The target is a DUF2187 domain-containing protein from Lactobacillaceae.

Target sequence: MPKKNDELTETEKSPFEVGDVVGFKIKKDDFTGTIEKGYKNAFLVSFKTDDPDILDSYHDKTVINWKDLTMIKQAPRPEKVEEEPKEDEPEK

Starting minibinder: SNGESAEERYRRLVRELYRRFPGYINRIDNLLDMAEGYEIEEAIAYLEDIEEYLEEIAAEEAAQ

Structure prediction before any mutation:
């Protein structure tokens, strides 16, 4: 008997979490940074640069929409060593 | 009714950012450039996240 999945519509659509190393652009230049916290649609990303114009404008953090981030290195996710085999897990 | 289009709302929110955070003009300019090309509703949502960020850093500087 086919059963349609309950589908997350938009609450958990971002693949990013705090600690992920991500790529992004400022003024056509590529940067690498680490996610410090999340807002509703964007993330606060800390990064290093020696460019004095960027440092003056942004210091060492900026806000980047999740759609403009690229995953470079995924931080360890908590592994579910013991997952309750309940229906809170959408198997089908 | 609100009588305000999404475009008018966007421009109003941008003006409010500059008015509320005059010490961060360059940062606001650069953050808004990142939203270039967004659909208007996405741009508005991004502005709200920017506003929260600016409130945080302005409060941090005031505490120093």

All structures and binding outcomes here are computed predictions, and none comes from an experiment.

Step 1 applies L31V/D49N to the starting design, the first baseline. Binder Leu31, on helix 2, grazes target Tyr58, Thr62 and Val63, while Asp49, on helix 3, hydrogen-bonds to the target backbone at Lys40, Asn41 and Ala42. The variant is likely a poorer binder than the baseline and is dropped. Val31 has no stable contact, and of those backbone bonds Asn49 keeps only the one to Lys40. A carboxylate probably suits this run of backbone amides better, though either mutation could be responsible.

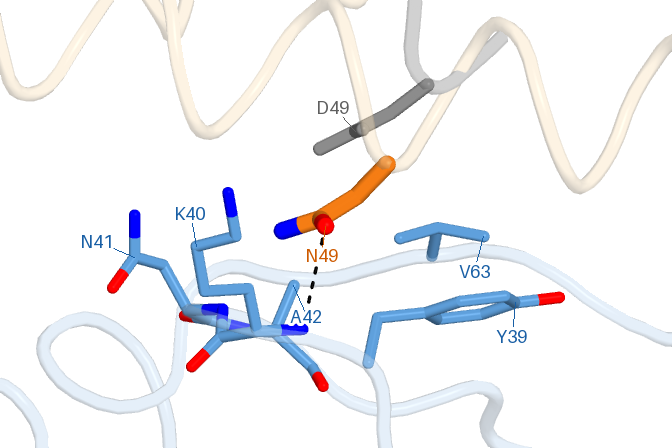
D49N beside target Tyr39, Lys40, Asn41 and Ala42, with the old side chain gray, the new one orange and target residues blue. Here and below, any dashes link polar atoms that lie close in one sampled model; the description keeps to bonds found in a majority of the models.

Step 2 tries E42N/D49Y on helix 3. Binder Glu42 forms a salt bridge with target Lys67, and Asp49 holds the target's Lys40 loop. I'd call the pair a heavy loser for predicted binding, and the baseline stays. No reliable binding arrangement emerges, so the new contacts are unknown. Tyrosine may be too bulky to sit where aspartate meets the backbone.

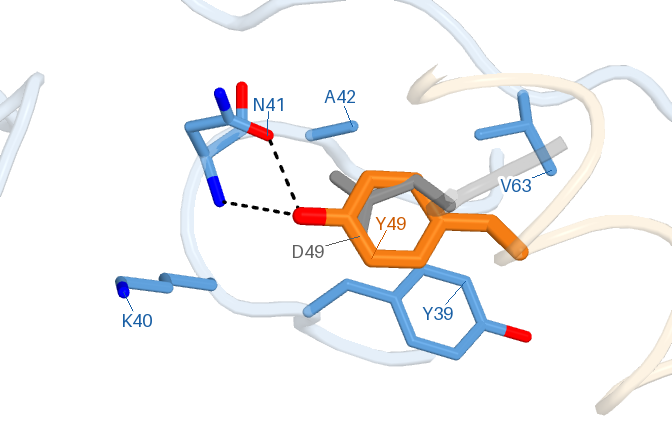
D49Y with target Tyr39, Lys40, Asn41 and Ala42.

Step 3 makes R27L/E56V. Binder Arg27, on helix 2, hydrogen-bonds to target His59 and the Ser57 backbone. Glu56, on binder helix 3, pairs with target Lys37 and hydrogen-bonds to Tyr39. The variant's modelled grip on the target loosens, so it is set aside. Leu27 rests against target Ser57 and Tyr58, and Val56 makes no lasting contact. Losing polar bonds at both sites is the likely cost.

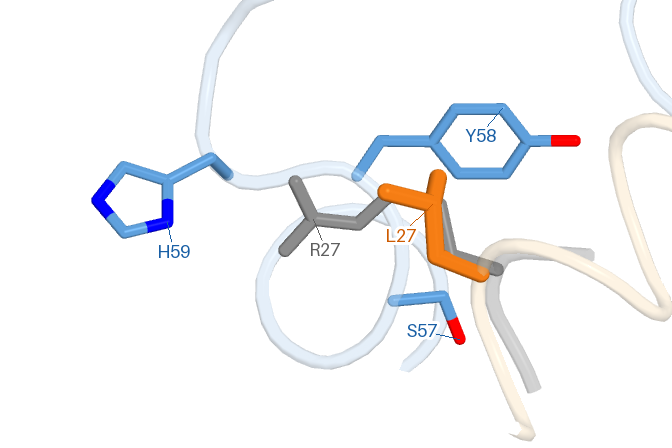
R27L with target Ser57, Tyr58 and His59.

Step 4 introduces N26E/A45R. Binder Asn26, on helix 2, brushes target Asp56 and Ser57, and Ala45, on helix 3, just reaches target Asn41. Predicted affinity is essentially unchanged, and neither mutation is kept. Glu26 remains peripheral. Arg45 lies against target Asn41 but close to Lys67, where repulsion between positive charges may cancel the added contact.

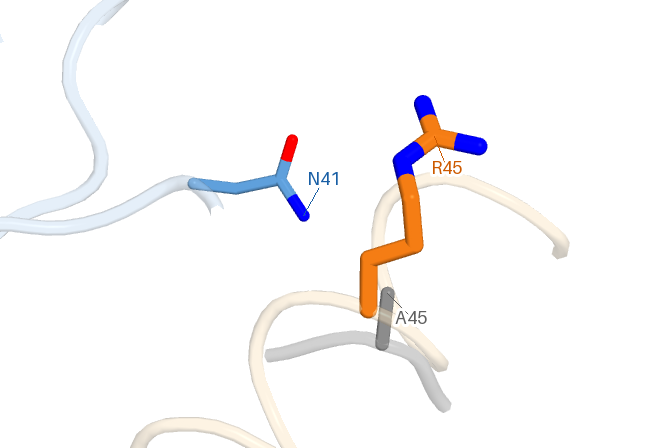
A45R with target Asn41.

Step 5 tests L31M/E56I, changing the binder leucine near target Val63 and the glutamate bonded to target Lys37 and Tyr39. Should the binder carry both mutations, its affinity is expected to fall, so the baseline stands. Met31 settles onto target Val63, but Ile56 only skims Lys37. As in step 3, the loss of Glu56's polar bonds is a plausible cause.

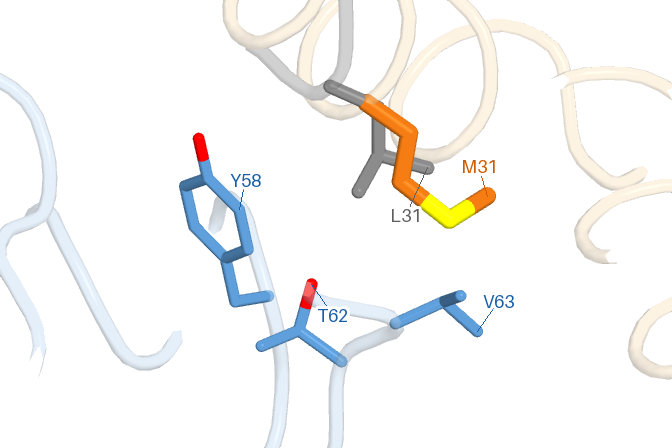
L31M with target Tyr58, Thr62 and Val63.

Step 6 combines A45D/D49G, at the binder alanine beside target Asn41 and the aspartate bonded to that loop's backbone. Were the binder to take these on, the predicted result would be a large loss of binding, and they are discarded. Asp45 gains a salt bridge to target Lys40, but Gly49 makes none of the backbone bonds, and hydrogen bonds to target His59 and Tyr39 also disappear. A nearby negative charge apparently cannot replace the precise fit of Asp49.

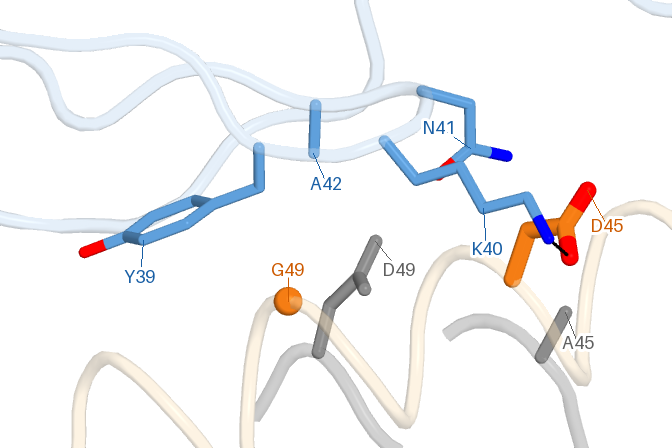
A45D/D49G with target Tyr39, Lys40, Asn41 and Ala42.

Step 7 tries N30G/Y46F. Binder Asn30, on helix 2, hydrogen-bonds to target Ser57 and, through its backbone, to Tyr58. Tyr46, on binder helix 3, covers target Ala42 and Val63 and bonds to the Val63 backbone. This is likely a better binder than the baseline, and it takes over that role. Gly30 keeps the backbone bond, while Phe46 contacts target Ala42, Val63 and Asn65. This largely nonpolar patch seems to need the ring more than the hydroxyl, although the gain cannot be assigned to either mutation alone.

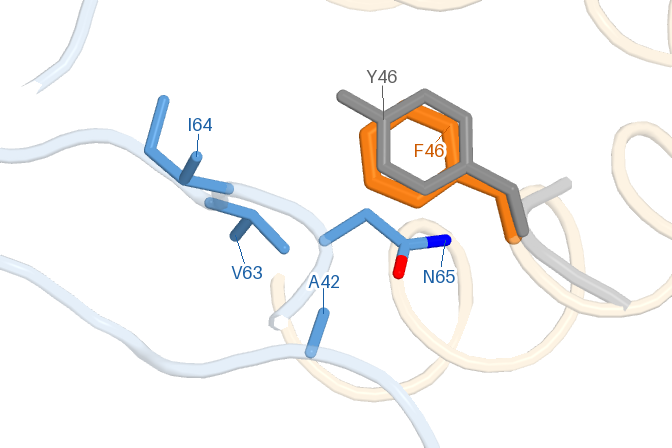
Y46F with target Ala42, Val63, Ile64 and Asn65.

Step 8 makes R27Y/E52V. Binder Arg27 engages target Ser57, Tyr58 and His59, and Glu52, on helix 3, leans on target Tyr39. I'd call this a loser for computed binding, and it is not carried forward. Both new residues keep those partners, but the bond to the Ser57 backbone goes, and binder Met34 comes away from target Ile26 and Tyr58. The rigid ring may seat helix 2 less well.

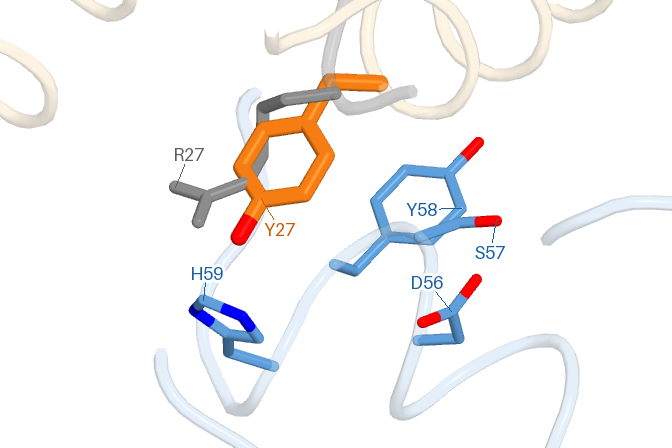
R27Y with target Asp56, Ser57, Tyr58 and His59.

Step 9 tests D33L/Y53N. Binder Asp33, on helix 2, grazes target Lys27, while Tyr53, on helix 3, lies across target Tyr39, Leu44 and Val63. The predicted grip loosens sharply, leaving the baseline in place. The variant cannot be placed on the target with confidence. Asparagine is probably too short and polar to cover that hydrophobic surface.

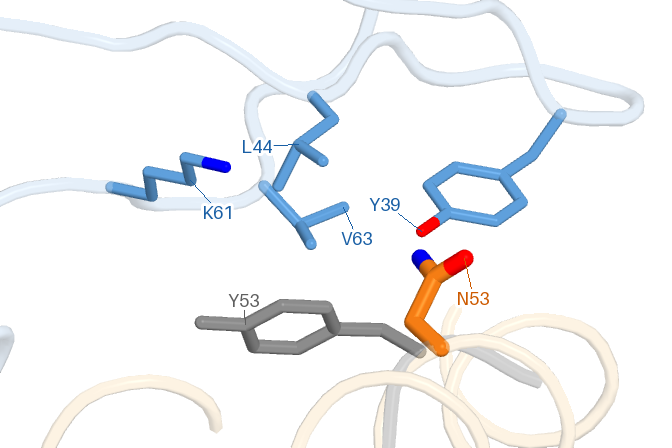
Y53N overlaid on the earlier design's pose, with target Tyr39, Leu44, Lys61 and Val63.

Step 10 introduces E7A/Y53R. Binder Glu7, on helix 1, has no persistent target contact, and Tyr53 covers target Tyr39, Leu44 and Val63. Predicted affinity is improved, and both mutations join the baseline. Arg53 touches the same residues, presumably using its long aliphatic stem in place of the ring. The contacts do not explain the gain, which could come from either mutation.

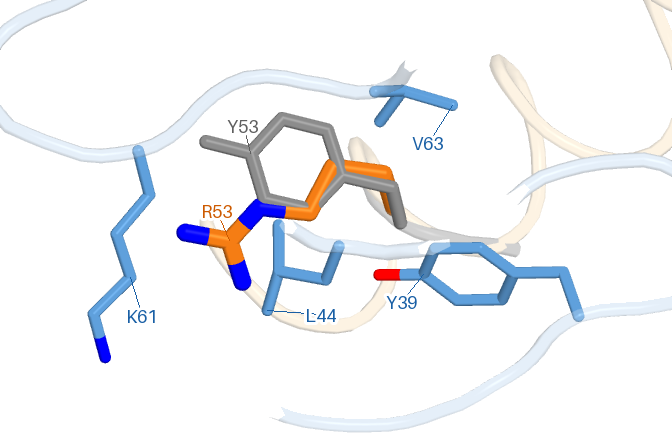
Y53R with target Tyr39, Leu44, Lys61 and Val63.

Step 11 applies F46K/E52I. Binder Phe46 sits on target Ala42, Val63 and Asn65, and binder Glu52 on target Tyr39. Should the binder carry this pair, its affinity is predicted to fall steeply, so neither is retained. There is no dependable model of the complex, but putting lysine's charge on a largely nonpolar patch is a likely penalty.

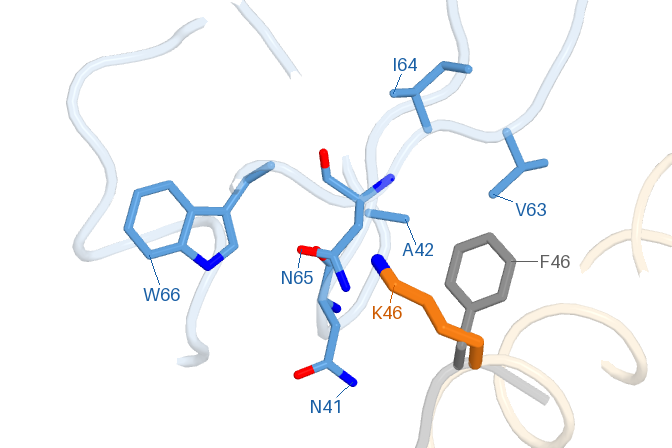
F46K overlaid on the earlier design's pose, with target residues including Ala42, Val63 and Asn65.

Step 12 tries G37E/R53Y. Gly37, in a binder loop, makes no regular target contact, and Arg53 spans target Tyr39, Leu44 and Val63. Were the binder to adopt both, the expected result would be little change in binding, so the baseline holds. Glu37 finds no partner, and Tyr53 covers the same patch as arginine. Either large side chain seems acceptable, which cautions against crediting Arg53 for step 10.

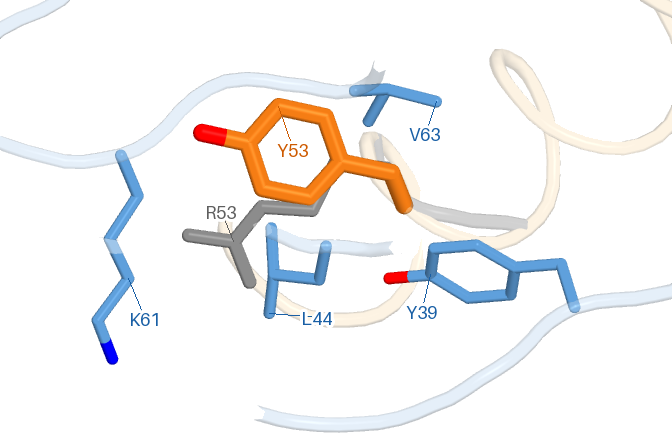
R53Y with target Tyr39, Leu44, Lys61 and Val63.

Step 13 makes N26D/R53S. In this baseline, binder Asn26 hydrogen-bonds to target Asp56, and Arg53 covers the patch around target Leu44. The variant is likely a far poorer binder and is dropped. Asp26 loses the bond, perhaps repelled by target Asp56, and Ser53 reaches only target Tyr39. Uncovering Leu44 and Val63 probably hurts, consistent with step 9.

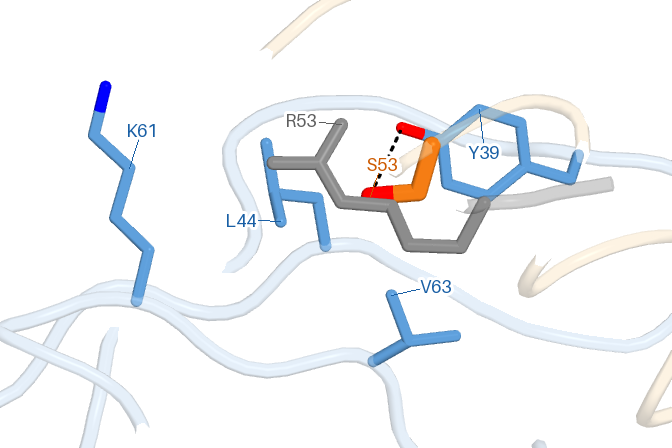
R53S with target Tyr39, Leu44, Lys61 and Val63.

Step 14 tests R27T/L31N. Binder Arg27 bonds to target His59, and binder Leu31 now rests on target Val63. I'd call this a loser for predicted binding by a wide margin, and the baseline stays. No trustworthy pose results. Threonine may fall short of His59, while asparagine would put a polar group against Val63.

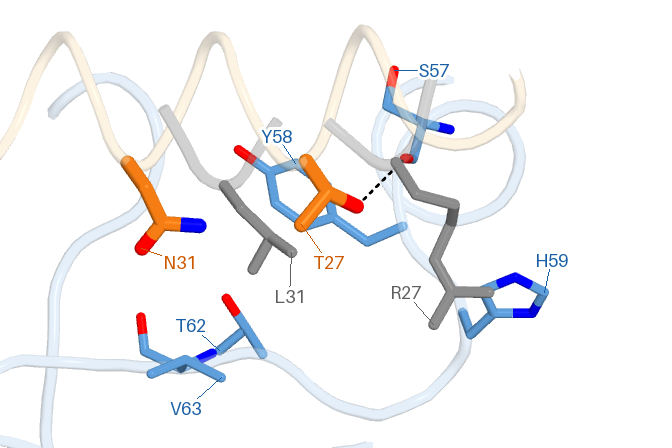
R27T/L31N with target Ser57, Tyr58, His59, Thr62 and Val63.

Step 15 combines E48W/D49N. Binder Glu48, on helix 3, forms a salt bridge with target Lys40, beside the backbone bonds made by binder Asp49. The modelled grip loosens greatly, and the pair is set aside. The variant's placement is too uncertain to read contacts from, but removing both carboxylates plausibly releases the Lys40 loop.

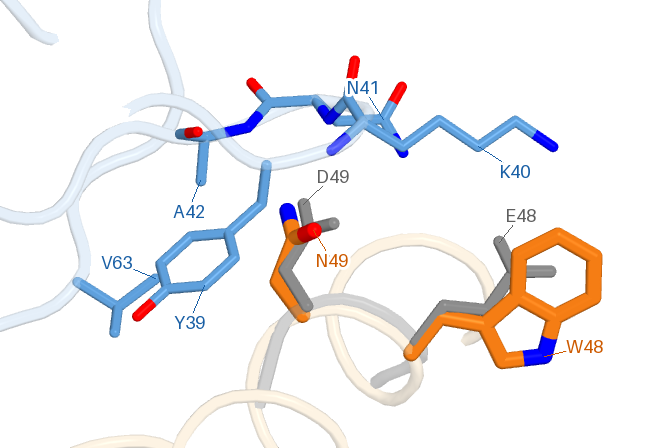
E48W/D49N overlaid on the earlier design's pose, with target Tyr39, Lys40, Asn41 and Ala42.

Step 16 introduces G30W/M34R on helix 2. Binder Gly30 makes a backbone bond to target Tyr58, and binder Met34 lies against target Ile26 and Tyr58. Computed affinity is about unchanged, so the baseline remains. Trp30 spreads over target Ile26, Lys27, Asp53, Ile54, Ser57 and Tyr58. Arg34 bonds to the target's Lys25 backbone and touches Ile64. The added contact may only make up for the methionine's lost packing.

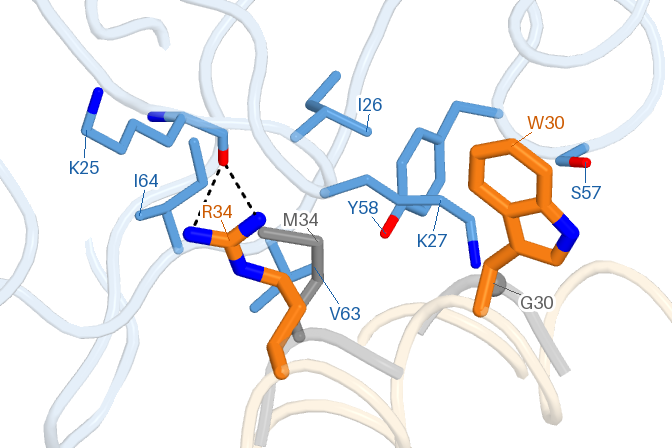
G30W/M34R with target Lys25, Ile26, Lys27, Ser57, Tyr58 and Ile64.

The best design overall comes from step 10 and carries E7A/N30G/Y46F/Y53R. It is predicted to bind far better than the start, with a confidently modelled interface.

Final sequence: SNGESAAERYRRLVRELYRRFPGYINRIDGLLDMAEGYEIEEAIAFLEDIEERLEEIAAEEAAQ

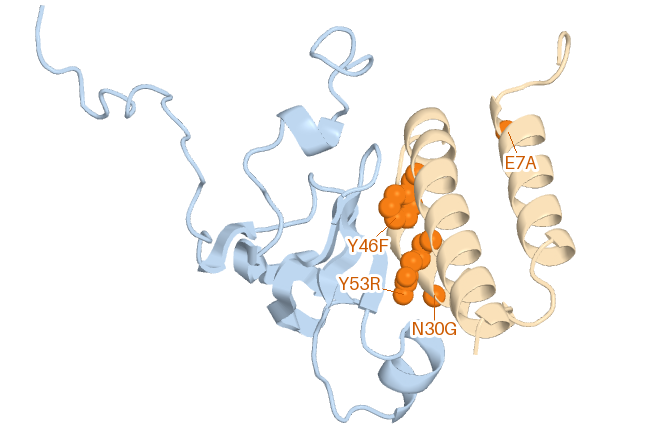
The whole final complex, with the target pale blue, the binder pale orange and the side chains changed by E7A/N30G/Y46F/Y53R as orange spheres.

The predictions favor a binder whose helix 3 combines acidic anchors with nonpolar cover. Binder Asp49 holds the target backbone from Lys40 to Ala42, and every variant replacing it fares worse. Binder Glu48 and Glu56 meet target Lys40 and Lys37, respectively. Position 46 suits an aromatic ring, such as phenylalanine, over target Ala42 and Val63. Position 53 suits arginine or tyrosine, either large enough to span target Tyr39, Leu44 and Val63.

On binder helix 2, the models favor keeping Arg27 for target His59, a sizeable hydrophobic residue such as Leu31 for target Val63, and Asn26 for target Asp56. Positions 30 and 34 look more tolerant, though extra contact there brings no predicted gain.

The predictions argue against short polar residues at binder position 53, lysine at 46, hydrophobic replacements for Glu56 and giving up Asp49. Because every step changes two residues, the preferences that recur across steps, at positions 27, 49, 53 and 56, deserve the most weight.